Researcher: A tyrosine on a helix of the target, a plasmid stabilization protein from Actinomycetota, sits among several side chains of an 84-residue minibinder.

The target sequence is: MSEPGEGYRLVMARSAARALATVPEKVATAVYEFVTGPLPENPRRVGKPLDPPLAPACSARRGTYRVLYLINDANRTVEVTAISHRADAYRSSS

The starting binder is: EEYLTIYLPVKRGGKYVLDEVSFAYNGDLNSEEGLSDLEDIAKVALLMVRIRKRKEKEPKVKRNLERQERELEKLLREVKRARQ

Co-folded model of the target and the binder:
Amino acid sequence: MSEPGEGYRLVMARSAARALATVPEKVATAVYEFVTGPLPENPRRVGKPLDPPLAPACSARRGTYRVLYLINDANRTVEVTAISHRADAYRSSS
Amino acid sequence: EEYLTIYLPVKRGGKYVLDEVSFAYNGDLNSEEGLSDLEDIAKVALLMVRIRKRKEKEPKVKRNLERQERELEKLLREVKRARQ
């Protein structure tokens, strides 16, 4: 078993993976860079916890996109649960 | 619950290590929902591997990514065939 305090393993929820496939390629590349680098390296530094009722989920905003994620210290995982692009963030339907 | 995992090289301390990225899906591959889930995540996993491959200049690391790319392409063909 790895030492405590090492980086986190990334898990992509289905909804986040689907969202990544729908954003413009430039945004998808930027999201890829974030979720595979800074996010699992220090998930508490790169974002902030949301208020209830979404707590303990965290949000990180990077320019025109936002990533929602859950930190699981017991499993040493960061699960990305949602990705929204600014244009998509204002859609409330479907 | 099932997982599809890819391995992305990342440089730490001047050395390449492989970080795991896992995608959760419904593993009931006898159902349309399960096959649809697997196809969706395989497409995104393939996208991620291809993005990483475009950045890589080290031949050994690039060959590893190309292997993962081929396996994901094969998986996608198999899933699409199963959905016909």

Modeller: That is target Tyr32, which faces the binder's first helix. The binder's second strand also pairs with the target's backbone at Leu10 and Met12. Every structure and effect here is predicted, and none is measured.

Researcher: Does R52H favour or disfavour binding?

Modeller: It disfavours predicted binding. Binder Arg52, on the first helix, rests against target Tyr32. The shorter histidine may not cover that ring, but this candidate has no reliable placement to inspect.

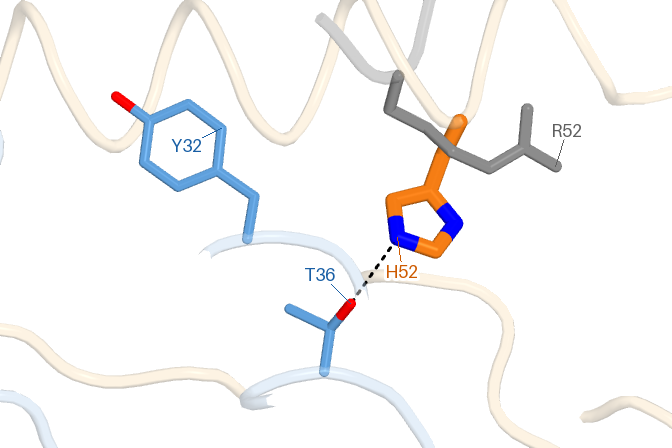
R52H near target Tyr32 and Thr36, with the old side chain gray, the new one orange and target residues blue. The close-ups each come from a single predicted structure, whose polar contacts are dashed; the description keeps to bonds found in a majority of the models.

Researcher: How does binding shift, if at all, with I51R?

Modeller: It shifts sharply downward in the prediction. Binder Ile51 lies against target Thr29 and Tyr32, and with arginine the complex becomes uncertain. A long, charged side chain probably suits this patch poorly.

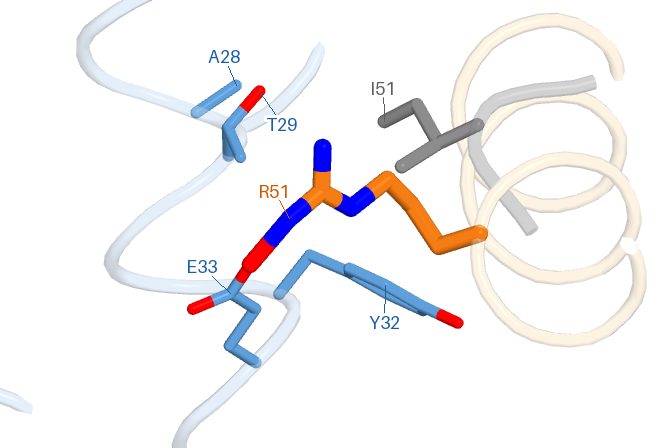
I51R beside target Thr29, Tyr32 and Glu33.

Researcher: Is R54L predicted to be the better binder?

Modeller: No, predicted far worse. Arg54 on the binder helix forms a salt bridge with target Glu25. Leucine cannot supply that charge, which may be why this candidate finds no convincing fit.

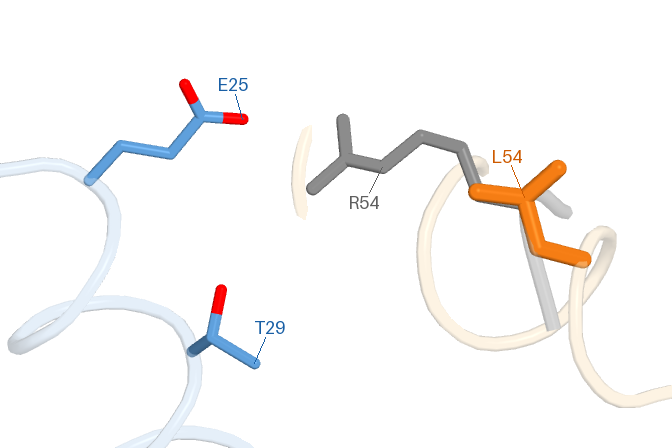
R54L near target Glu25 and Thr29.

Researcher: Should I51L go into the affinity-maturation round?

Modeller: Yes; it is predicted to boost binding, and this becomes the working design. Leucine meets target Thr29 and Tyr32 just as isoleucine does. Its different branching may fit better, and it generally favours helices, but the contacts alone don't explain the gain.

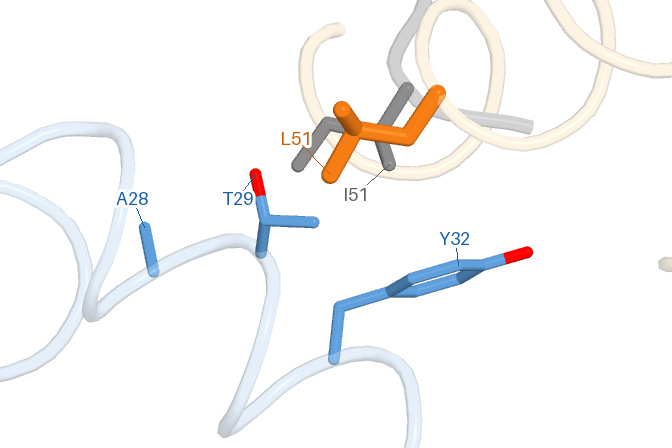
I51L beside target Ala28, Thr29 and Tyr32.

Researcher: What verdict would you give S36T?

Modeller: Unfavourable; modelled binding goes down. Neither residue at this binder helix position holds a contact with the target, so the interface offers no explanation.

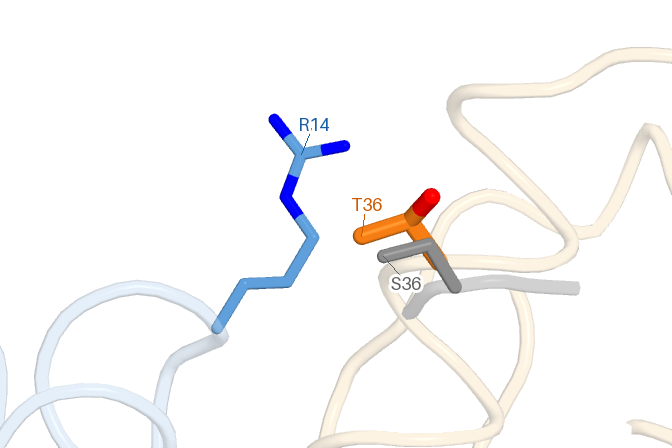
S36T with target Arg14.

Researcher: Does D19R favour or disfavour binding?

Modeller: It favours predicted binding and joins I51L in the working design. Asp19, on the binder's second strand, has no lasting target partner. Arginine hydrogen-bonds to the backbone of target Thr36, lies against Pro40 and forms a salt bridge with Glu41, so both reach and positive charge probably help. Binder Glu20 also gains a backbone hydrogen bond with target Leu10, and binder Asp40 meets target Ala21.

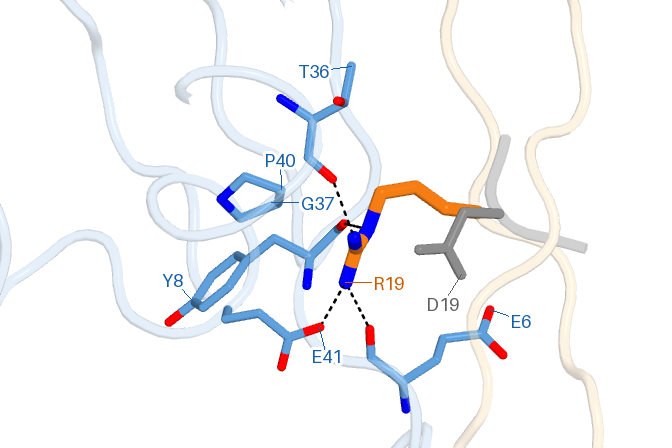
D19R with target Thr36, Pro40 and Glu41.

Researcher: How does binding shift, if at all, with V21Y?

Modeller: Computed binding drops steeply. Val21, on the same binder strand, sits against target Leu10. Tyrosine keeps that contact and reaches target Thr36, bonding to its backbone, while binder Arg19 loses its own bond there. The large ring may be displacing a useful neighbour.

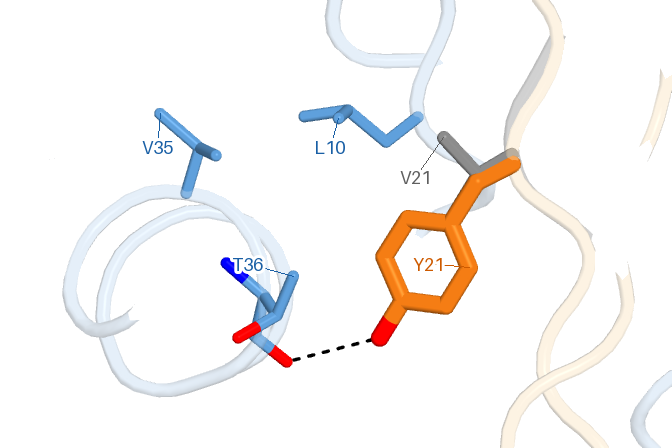
V21Y beside target Leu10, Val35 and Thr36.

Researcher: Is the S36W candidate predicted to bind better?

Modeller: No, predicted worse. Like serine, tryptophan finds no stable target partner. Binder Arg12 gains contact with target Glu41, but binder Asp40 and Met48 lose target Ala21 and Thr36 respectively, suggesting an indirect cost.

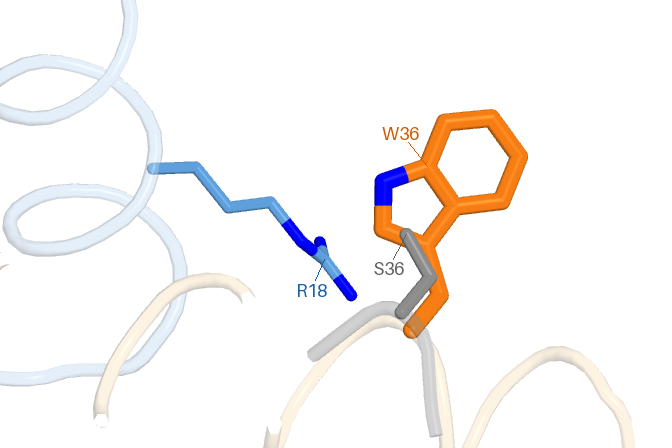
S36W with target Arg18.

Researcher: Should V21R be carried into affinity maturation?

Modeller: No; it is expected to undermine binding badly. Arginine keeps target Leu10 and adds Thr36 and Pro40 contacts, hydrogen bonds to the Tyr8 and Thr36 backbone, and a Glu41 salt bridge. Yet binder Arg19 loses its hold on target Thr36 and Pro40. The two arginines may compete for one site, and contacts gained elsewhere don't compensate.

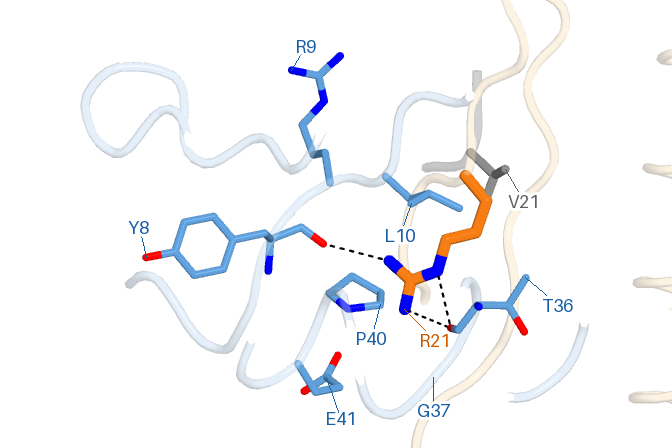
V21R with target Tyr8, Leu10, Thr36, Pro40 and Glu41.

Researcher: What is your verdict on K55N?

Modeller: Neutral; predicted binding is about flat. The binder helix loses its salt bridge from Lys55 to target Glu33, and binder Met48 loses target Thr36. That bridge seems to contribute little, though the working design keeps lysine.

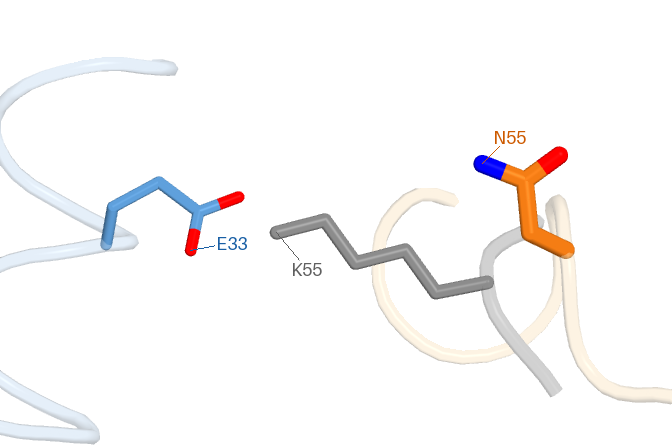
K55N with target Glu33.

Researcher: Does F23W favour or disfavour binding?

Modeller: It strongly disfavours modelled binding. Phe23, on the binder's pairing strand, presses against target Met12. Tryptophan may be too bulky there, though its complex is too uncertain to show that.

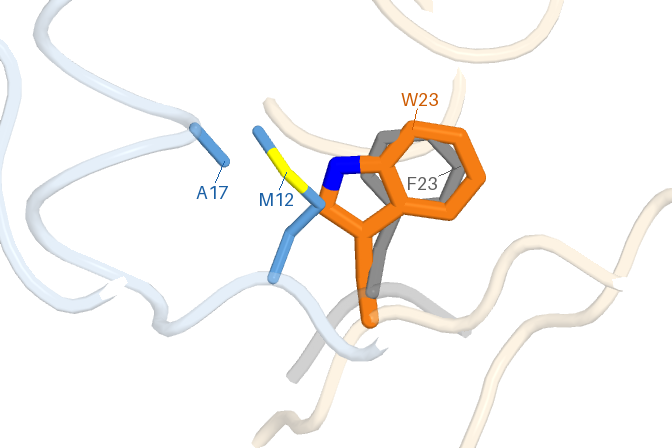
F23W near target Met12 and Ala17.

Researcher: Which way does binding move, if at all, with Y25E?

Modeller: Far downward, by prediction. Tyr25, further along that strand, only grazes target Arg14, and glutamate makes no lasting contact despite its complementary charge. Binder Asp40 and Met48 lose target Ala21 and Thr36 respectively. Perhaps the tyrosine supports the binder's own fold.

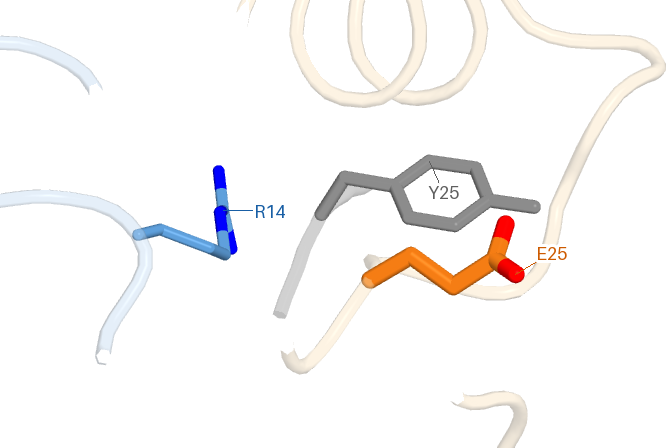
Y25E with target Arg14.

Researcher: Is V21L predicted to be the better binder?

Modeller: No, predicted worse. Leucine touches target Met12 as well as Leu10, but binder Glu20 loses its packing against target Arg9, and binder Met48 against target Thr36. Together with tyrosine and arginine, this suggests that position 21 has little room beyond valine.

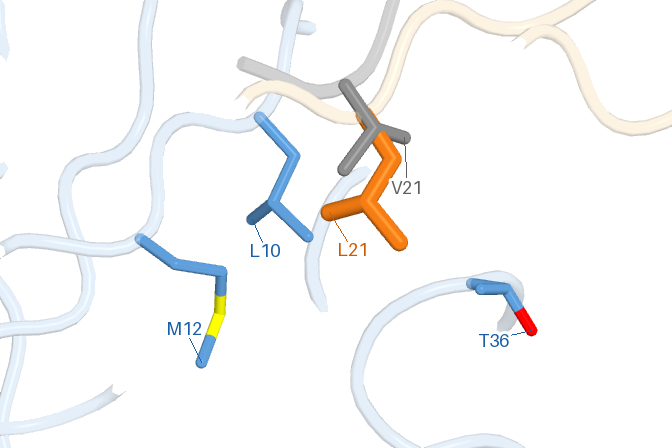
V21L beside target Leu10, Met12 and Thr36.

Researcher: Does A24Y belong in the affinity-maturation round?

Modeller: No; it seems to weaken computed binding. Binder Ala24 pairs with the backbone of target Met12 and touches Ala13. Tyrosine preserves the pairing but lies against target Val11 and Glu79 instead. A small side chain may simply sit more comfortably on this strand.

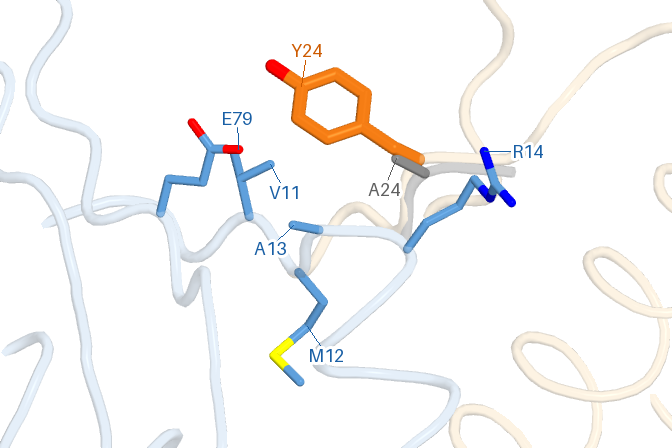
A24Y with target Val11, Met12, Ala13 and Glu79.

Researcher: What verdict would you give L47G?

Modeller: Favourable; predicted binding goes up, and the substitution enters the working design. Leu47 on the binder helix only brushes target Glu25 and Ala28, and glycine scarcely meets Tyr32. However, binder Asp40 gains target Arg18, and binder Val44 gains packing against target Ala17 and Tyr32. Removing bulk may let the helix settle closer, despite glycine's usual cost to helix stability.

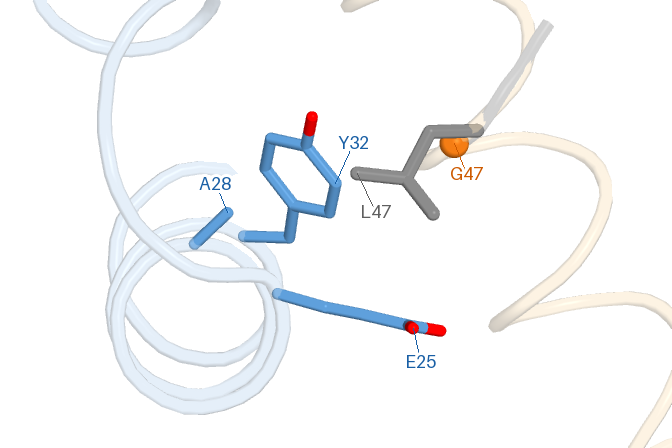
L47G near target Glu25, Ala28 and Tyr32.

Researcher: Does R12M favour or disfavour binding?

Modeller: It does neither in the prediction, so arginine stays. Arg12, on the binder's first strand, touches target Glu6, bonds to its backbone and forms a salt bridge with Glu41. Methionine merely rests against Glu41, and binder Arg19 loses its bridge too. These polar contacts appear replaceable.

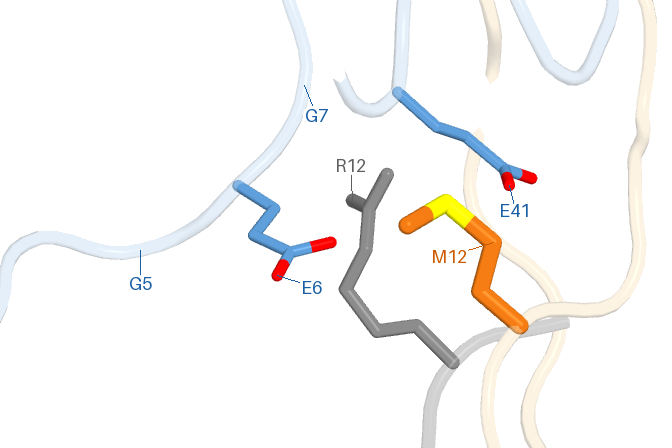
R12M with target Glu6 and Glu41.

Researcher: How does binding shift, if at all, with D40N?

Modeller: It shows no clear predicted shift, and aspartate stays. Both residues lie against target Arg18 and Ala21 from the binder helix, so shape may count for more than charge. Binder Arg12 loses target Glu6 at no evident cost.

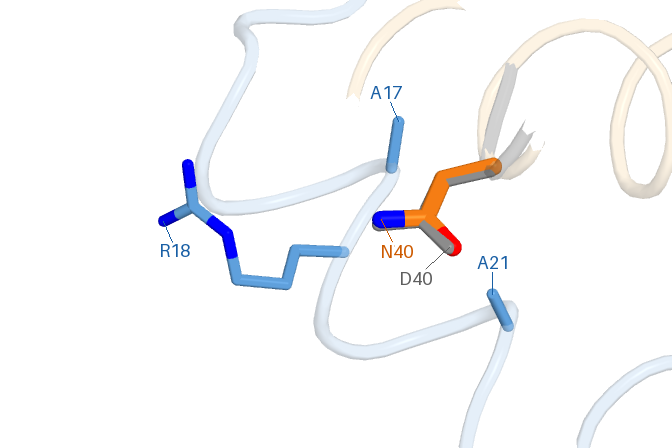
D40N beside target Ala17, Arg18 and Ala21.

Researcher: Which candidate ranks highest overall?

Modeller: D19R/L47G/I51L, which is predicted to bind far better than the start and has a confidently modelled interface.

Its sequence is: EEYLTIYLPVKRGGKYVLREVSFAYNGDLNSEEGLSDLEDIAKVALGMVRLRKRKEKEPKVKRNLERQERELEKLLREVKRARQ

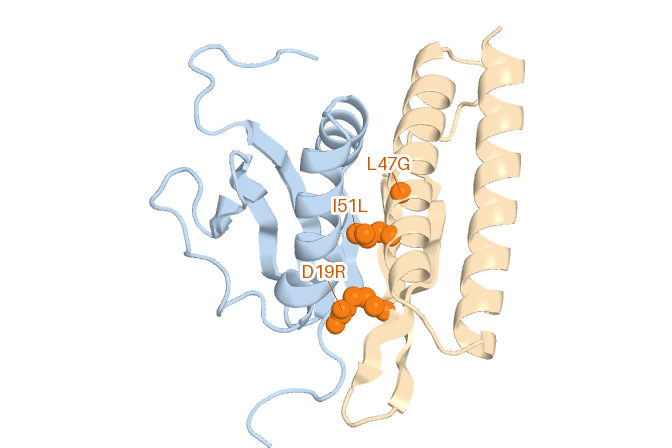
The whole final complex, with the target pale blue, the binder pale orange and the side chains that differ from the start as orange spheres.

Researcher: What does this target want from a binder?

Modeller: The predictions favour a strand that pairs with target Leu10 and Met12 through the backbone of binder residues 20, 22 and 24. Along it they prefer compact Val21, Phe23 and small Ala24, with Tyr25 retained and Arg19 reaching toward target Thr36, Pro40 and Glu41.

On the binder helix they favour nonpolar Val44, Met48 and Leu51 around target Tyr32, with glycine rather than leucine at 47. Binder Glu33 and Asp37 offer negative charge to target Arg14, though no substitution tests them. The charges at binder positions 12, 40 and 55 look individually dispensable.

The predictions argue against enlarging binder residues 21, 23, 24 or 36, and against arginine at 51. They also support keeping binder Arg52 and Arg54, although that evidence comes only from the starting design. Extra contacts from one side chain need weighing against what its neighbours lose.